# Fitting a helical minibinder to a rhodanese-like domain

How can a small protein cover greasy side chains without stranding the charged and polar groups beside them? This site on a rhodanese-like domain-containing protein from Reichenbachiella sp. poses that problem: methionine, leucine and aromatic rings lie close to aspartates and serines, which need water or hydrogen-bonding partners.

Target sequence: MKRLVYITILICSVQASLIAQKSPAQKQQQRYYRMVDDLLSHTVDEISVNDSIASDVIFLDSRSEKEYKISHIENARYVGYDDFDLSSIEDIDKTTELIVYCSVGYRSEKVAQKLKKAGYSNVKNLIGGVFDWTNQDKTVVDSLGNPTEAVHGYNPSWGKWLTKAKAVY

Starting binder, 73 residues: MKLTEIAKKVRDMMYELRDEDENPDMDNLREHADKFIEAVENGDDKKAEQYLRAFSAFLNMIFGEGSFAALLQ

The two are predicted to dock like this:
Amino acid sequence: MKRLVYITILICSVQASLIAQKSPAQKQQQRYYRMVDDLLSHTVDEISVNDSIASDVIFLDSRSEKEYKISHIENARYVGYDDFDLSSIEDIDKTTELIVYCSVGYRSEKVAQKLKKAGYSNVKNLIGGVFDWTNQDKTVVDSLGNPTEAVHGYNPSWGKWLTKAKAVY
Amino acid sequence: MKLTEIAKKVRDMMYELRDEDENPDMDNLREHADKFIEAVENGDDKKAEQYLRAFSAFLNMIFGEGSFAALLQ
């Protein structure tokens, strides 16, 4: 029964939609954004890598500590997801612009919701997360602050959305 | 297809998958399946559609693109 369910699911291939003539990379990017859009509840303000991002923003990394230590957005503060604790950011003024991110935006939406409930008035979720960040040629740094090509892919299924960084686990 | 019919298919699939390895992706899939079914039972179509989109994304990530479309056949 379980094997038949897996076989049935695996046999059903991706339904290709007729899309205007785009490069394979543009088609992949469109599929990625569509997947992210479907994944999110859209309950908090959102920002994209392609938007203007103010220089005085604080990035909050809402992944695991292992994911953060492999690489993160420069100067991002680790806040975690499973171990998220508001005490870790008590030093940040509640009106400061905060951009919360994770791999693709799912975990960070949940953390952003918690921040809003706690009175942070200027919180945005980075749609597409650090995967989109690096796919759009923006830099991440390792624990020593040095630029790196490595990004934790969360697991192999999610990591195939990384198109430029080296997915590590 | 009606949300109640989709909820039946989701419930049947989650029963077939009940013994799958527990991991974050399967836990998230199960959570969104449960929330979708509950929203349908409560008549909250907006929440049901929201949870169904997330369920579809998790299903396709776990089992491959097209898996949600196959569920509906």
């Amino acid at each position: 029964m379980k094997r038949l369910v897996y076989i049935t699911i695996l046999i059903c291939s991706v339904q290709a939609s007729l899309i205007a003539q785009k490069s394979p990379a543009q088609k992949q990017q469109q599929r990625y954004y569509r997947m992210v859009d479907d994944l999110l509840s859209h309950t908090v303000d959102e920002i994209s890598v392609n938007d203007s991002i103010a220089s005085d923003v604080i990035f909050l990394d809402s992944r695991s500590e292992k994911e953060y230590k492999i690489s993160h957005i420069e100067n991002a503060r680790y806040v975690g997801y499973d171990d998220f604790d508001l005490s870790s950011i008590e030093d940040i003024d509640k009106t400061t612009e905060l951009i919360v991110y994770c791999s693709v935006g799912y975990r960070s939406e949940k953390v952003a919701q918690k921040l809003k409930k706690a009175g942070y008035s200027n919180v945005k979720n980075l749609i597409g997360g650090v995967f989109d960040w690096t796919n759009q040629d923006k830099t991440v740094v390792d624990s020593l602050g040095n630029p790196t090509e490595a990004v934790h892919g969360y697991n192999p299924s999610w990591g195939k959305w990384l198109t430029k960084a080296k997915a590590v686990y | 297809m009606k949300l109640t019919e989709i909820a039946k298919k989701v419930r049947d699939m989650m029963y077939e998958l009940r013994d799958e390895d527990e991991n974050p992706d399967m836990d998230n899939l199960r959570e969104h399946a449960d929330k979708f079914i509950e929203a349908v039972e409560n008549g909250d179509d907006k929440k049901a559609e929201q949870y169904l989109r997330a369920f579809s994304a998790f299903l396709n990530m776990i089992f491959g693109e097209g898996s949600f479309a196959a569920l509906l056949q």

All structures and binding effects here come from computation, not experiment. Each mutant is compared with the parent sequence, meaning the best design so far.

## Methionine 61 to tryptophan

Met61, in the binder's third helix, lies against target Ser157, Trp158 and Trp161, and its backbone hydrogen-bonds to Ser157. What tryptophan does to predicted binding is weaken it, so methionine stays. The mutant has no reliable docked position, perhaps because the rigid ring cannot fit where a flexible chain does.

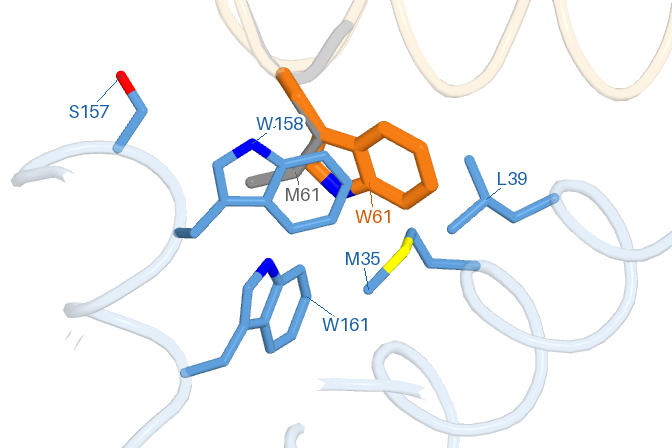
Methionine 61 to tryptophan, overlaid on the parent pose, with the old side chain gray, the new one orange and target residues, including Ser157, Trp158 and Trp161, blue. In every panel, a dashed line is a polar contact in that particular model; the discussion ignores those that don't recur across predictions.

## Alanine 54 to lysine, glutamate 65 to glutamine

Binder Ala54, in helix 3, touches target Leu39 and shares a backbone-to-backbone hydrogen bond with Asp38. Glu65, in a binder loop, makes no steady contact. Owing to these substitutions, the modelled complex weakens, and both are dropped. No dependable pose emerges. Lysine may crowd the close backbone approach, though its effect is not isolated.

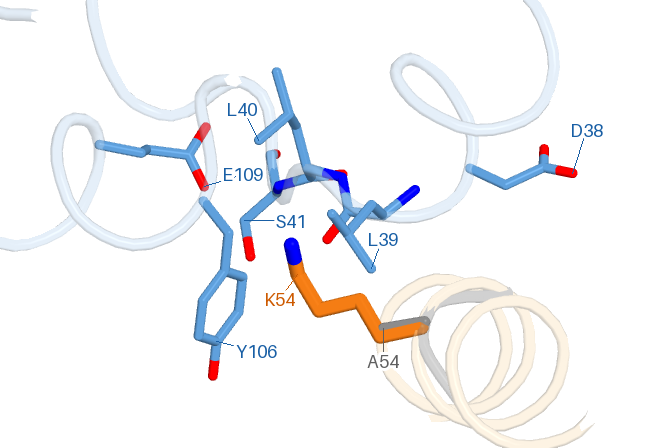
Alanine 54 to lysine, overlaid on the parent pose near target Asp38, Leu39 and Ser41.

## Alanine 57 to valine

Binder Ala57, in helix 3, touches only target Leu39. Benchmarked against the parent sequence, this mutant ranks far higher for predicted binding and replaces it. The binder shifts, and Val57 meets target Met35 and Asp38 as well as Leu39. Its extra methyl groups probably fill space that alanine leaves empty, burying more nonpolar surface.

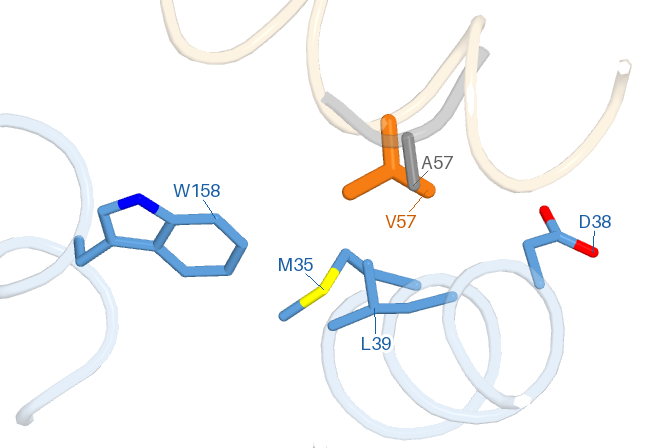
Alanine 57 to valine, with target Met35, Asp38, Leu39 and Trp158.

## Arginine 53 to alanine, alanine 54 to lysine

Binder Arg53, in helix 3, forms salt bridges with target Asp37 and Asp38 and hydrogen-bonds to the Asp37 backbone. Its neighbour Ala54 still meets target Asp38 and Leu39. Assessed for binding, the mutant is predicted to hold about as strongly as the parent sequence, which stays.

In a shifted pose, Ala53 merely touches target Asp38, while Lys54 hydrogen-bonds to target Ser41 and the Leu39 backbone. These bonds may offset the lost salt bridges.

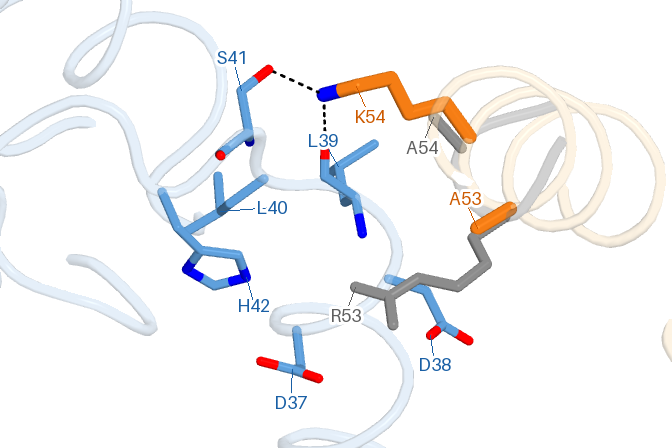
Arginine 53 to alanine and alanine 54 to lysine, with target Asp37 through His42.

## Aspartate 34 to serine, methionine 61 to threonine

Binder Asp34, in helix 2, has no lasting contact, while Met61 rests on target Ser157, Trp158 and Trp161. What the pair does to computed binding is strengthen it, and both carry forward.

Thr61 keeps the contacts with target Ser157 and Trp158 but leaves Trp161, and binder Val57 now reaches Trp158. A compact residue may let the helix settle closer, which would also fit the tryptophan result. Ser34 makes no steady contact but could still contribute.

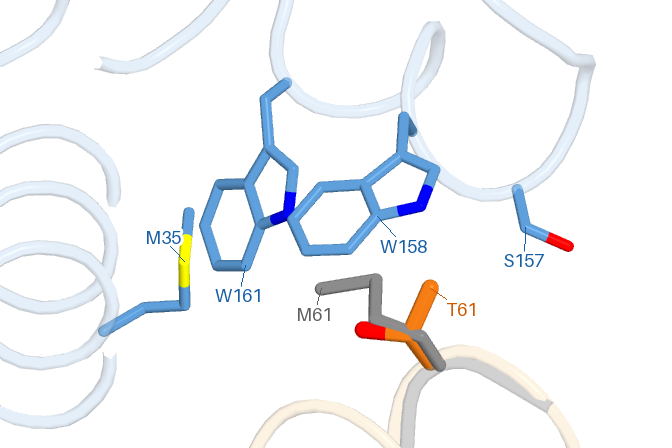
Methionine 61 to threonine, with target Met35, Ser157, Trp158 and Trp161.

## Alanine 54 to asparagine

Binder Ala54 sits against target Leu39 and the Asp38 backbone. Owing to asparagine, the predicted complex weakens sharply, so alanine remains. The mutant finds no convincing placement. Its short polar side chain may lose water in this tight spot without reaching a replacement partner.

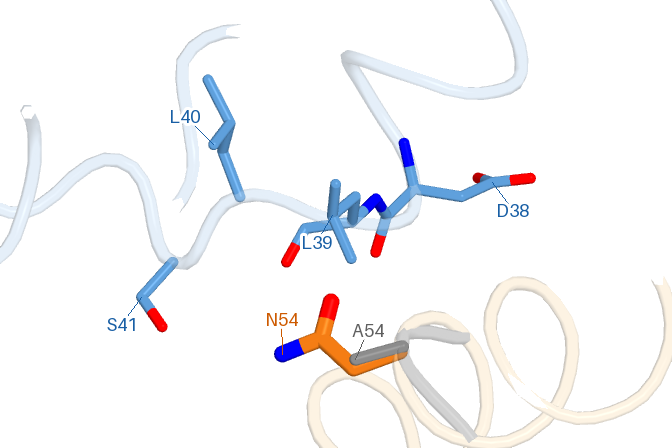
Alanine 54 to asparagine, overlaid on the parent pose near target Asp38 through Ser41.

## Alanine 54 to histidine

The same binder alanine, beside target Asp38 and Leu39, now becomes histidine. Set against the parent sequence, the mutant ranks about equally for predicted binding and is not adopted. His54 hydrogen-bonds to target Ser41 and the Asp38 and Leu39 backbones, and touches Leu40. A larger residue seems tolerable when new hydrogen bonds repay its bulk.

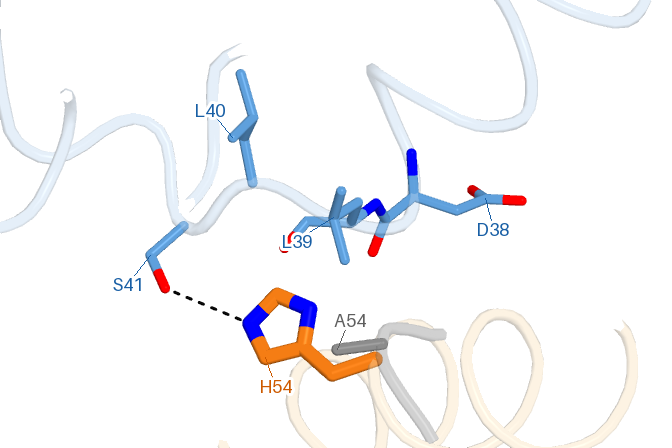
Alanine 54 to histidine, with target Asp38, Leu39, Leu40 and Ser41.

## Glutamate 31 to asparagine, alanine 54 to valine

Binder Glu31, in helix 2, has no regular target partner, while Ala54 meets target Asp38 and Leu39. When binding is assessed, the mutant is predicted to hold far less strongly than the parent sequence and is discarded.

Val54 still touches target Leu39, but the pose shifts, losing the backbone bond and binder Arg53's salt bridge to target Asp38. Valine branches near its backbone and may wedge the chains apart, although Asn31 could share the blame.

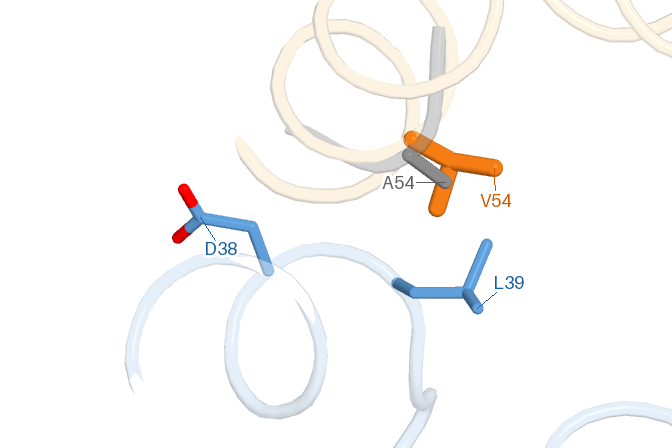
Alanine 54 to valine, with target Asp38 and Leu39.

## Asparagine 28 to arginine, phenylalanine 58 to aspartate

Binder Asn28, in helix 2, touches and hydrogen-bonds to target Tyr106. Phe58, in binder helix 3, nestles among target Leu39, Tyr106 and Trp158. What these substitutions do to expected binding is weaken it greatly, and neither is kept. No credible pose results. Burying a carboxylate among nonpolar groups is the likely cost, though arginine may also interfere.

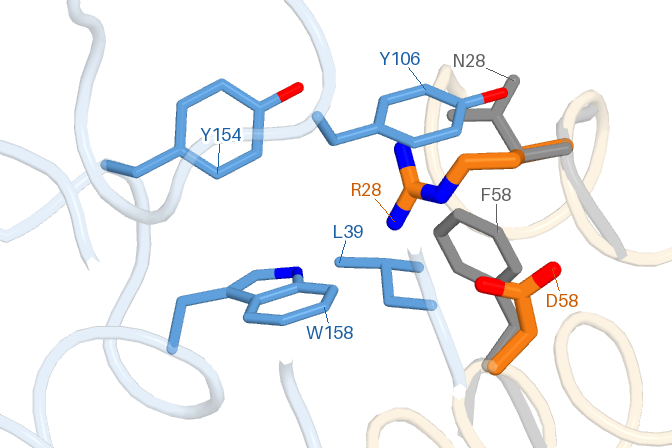
Asparagine 28 to arginine and phenylalanine 58 to aspartate, overlaid on the parent pose near target Leu39, Tyr106, Tyr154 and Trp158.

## Glutamine 50 to valine, arginine 53 to alanine

In binder helix 3, Gln50 touches target Ser41 and hydrogen-bonds to the Leu40 backbone, while Arg53 pairs with target Asp38. Owing to these changes, the computed complex weakens greatly, and the parent sequence stands. The docking becomes uncertain. Ala53 is tolerated alongside Lys54, so the trouble may be losing both polar side chains without compensation.

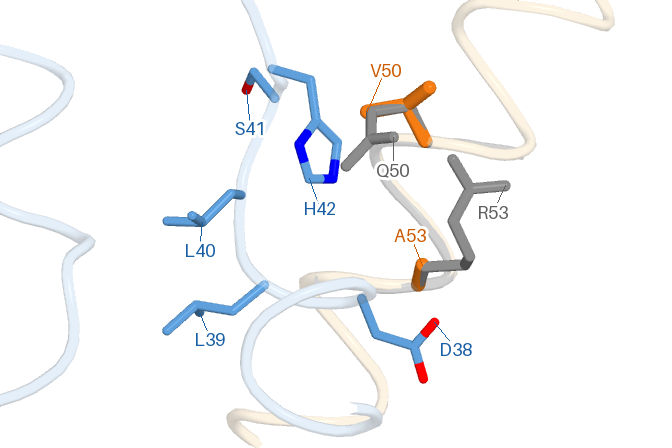
Glutamine 50 to valine and arginine 53 to alanine, overlaid on the parent pose near target Asp38 through His42.

## Proline 24 to leucine, valine 57 to tyrosine

Binder Pro24, in helix 2, grazes target Tyr154, and Val57 fits among target Met35, Asp38, Leu39 and Trp158. Benchmarked against the parent sequence, the mutant ranks far lower for predicted binding and is set aside. It lacks a trustworthy pose. Tyrosine plausibly overfills the space that suits valine, although leucine's part is unknown.

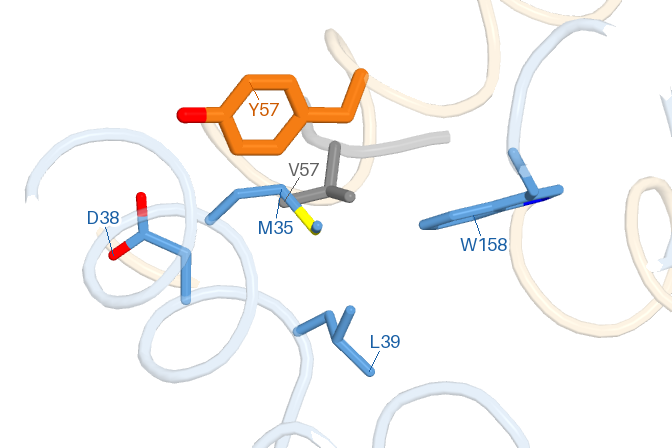
Valine 57 to tyrosine, with target Met35, Asp38, Leu39 and Trp158.

## Histidine 32 to serine

Binder His32, in helix 2, leans on target Tyr106. Assessed against the target, the mutant is expected to bind about as strongly as the parent sequence, which is retained. Ser32 loses the contact, and hydrogen bonds to target Tyr106 and Ser157 disappear elsewhere. A new salt bridge between binder Glu31 and target Lys110 may compensate.

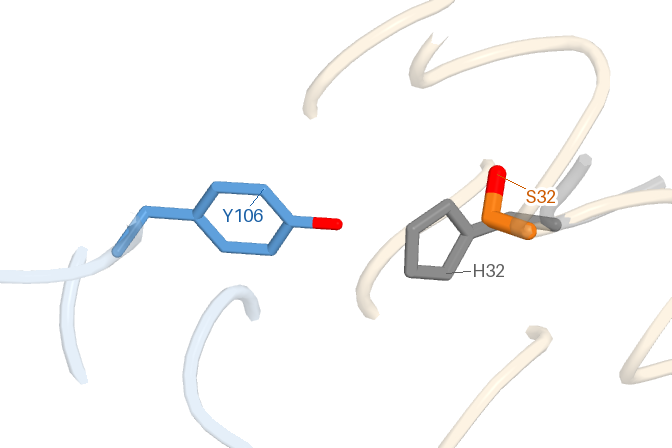
Histidine 32 to serine, with target Tyr106.

## Aspartate 27 to alanine, tyrosine 51 to histidine

Neither Asp27, in binder helix 2, nor Tyr51, in helix 3, steadily contacts the target. What the pair does to predicted binding is strengthen it, and both join the parent sequence.

The new residues make no steady contact either. Elsewhere, binder Arg53 gains bonds to target Asp37, and binder His32 replaces Asn28 as hydrogen-bond partner to target Tyr106, while some packing is lost. These contacts do not clearly explain the gain.

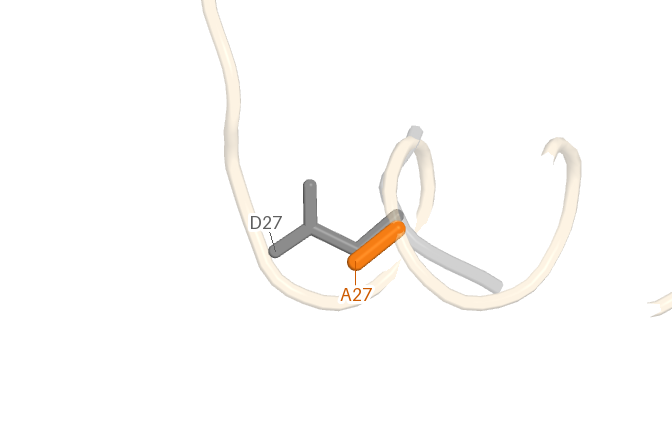
Aspartate 27 to alanine, with no target residue near enough to draw.

## Lysine 46 to alanine, glutamine 50 to methionine

In binder helix 3, Lys46 has no persistent contact and Gln50 now only brushes target Asp38 and Ser41. Owing to these substitutions, the modelled complex weakens severely, and both are rejected. No reliable pose remains. Such light contacts hardly explain the loss, though both mutants with a nonpolar residue 50 fare poorly.

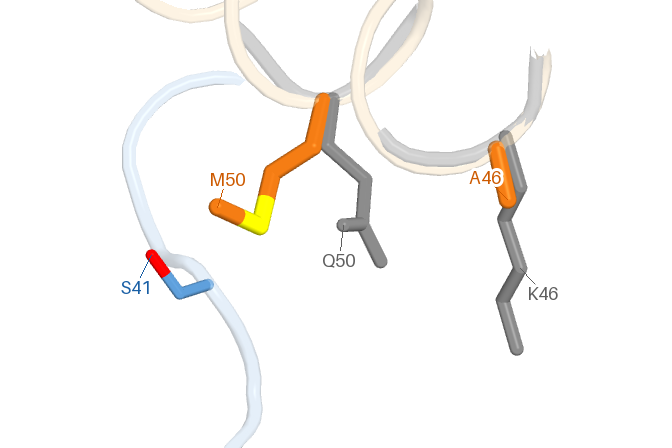
Lysine 46 to alanine and glutamine 50 to methionine, overlaid on the parent pose near target Ser41.

## Proline 24 to glutamate, serine 56 to lysine

Binder Pro24 skims target Tyr154, while Ser56, in binder helix 3, has no steady partner. Compared with the parent sequence, the mutant ranks about equally for computed binding and is not carried forward.

Glu24 hydrogen-bonds to target Tyr154 but approaches the similarly charged Asp82. Lys56 forms a salt bridge with target Asp38, while binder Arg53 loses its bonds to target Asp37. Gains and costs appear to cancel.

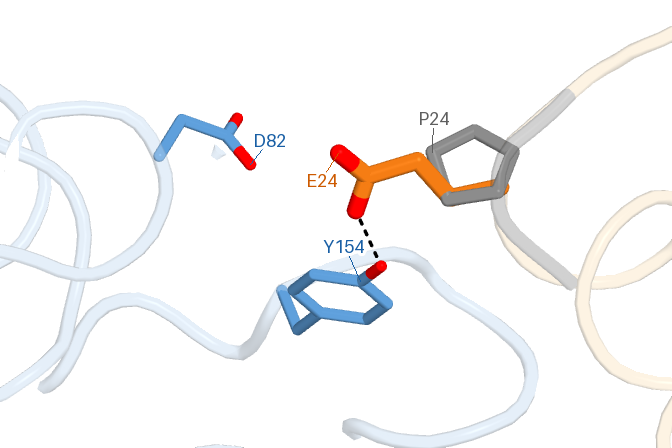
Proline 24 to glutamate, with target Asp82 and Tyr154.

## What this target wants

The best design carries Ala27, Ser34, His51, Val57 and Thr61, and is predicted to bind far better than the start.

Final sequence: MKLTEIAKKVRDMMYELRDEDENPDMANLREHASKFIEAVENGDDKKAEQHLRAFSVFLNTIFGEGSFAALLQ

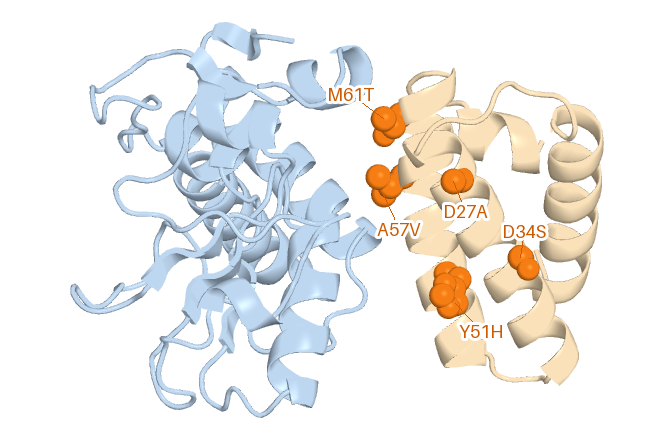
The final complex, with the target pale blue, the binder pale orange and side chains that differ from the start as orange spheres.

The predictions favor a closely fitted nonpolar centre, with binder Val57 and Phe58 covering target Leu39 and Trp158. Valine at 57 is the only gain traced to a single substitution. Paired changes suggest avoiding a large ring at 57 or a charge at 58. At 61, threonine or methionine is favored over tryptophan.

At binder position 54, they favor alanine, whose backbone bonds to target Asp38. Histidine is tolerated and lysine depends on context, while asparagine and probably valine are best avoided.

Around this centre, the predictions favor polar partners. Binder Arg53 pairs with target Asp37 and Asp38, binder Asn28 and the replaceable His32 meet target Tyr106, and binder Asp25, never varied, hydrogen-bonds to target Asn155 and Trp158. They also lean toward keeping glutamine at binder position 50 and avoiding nonpolar replacements there.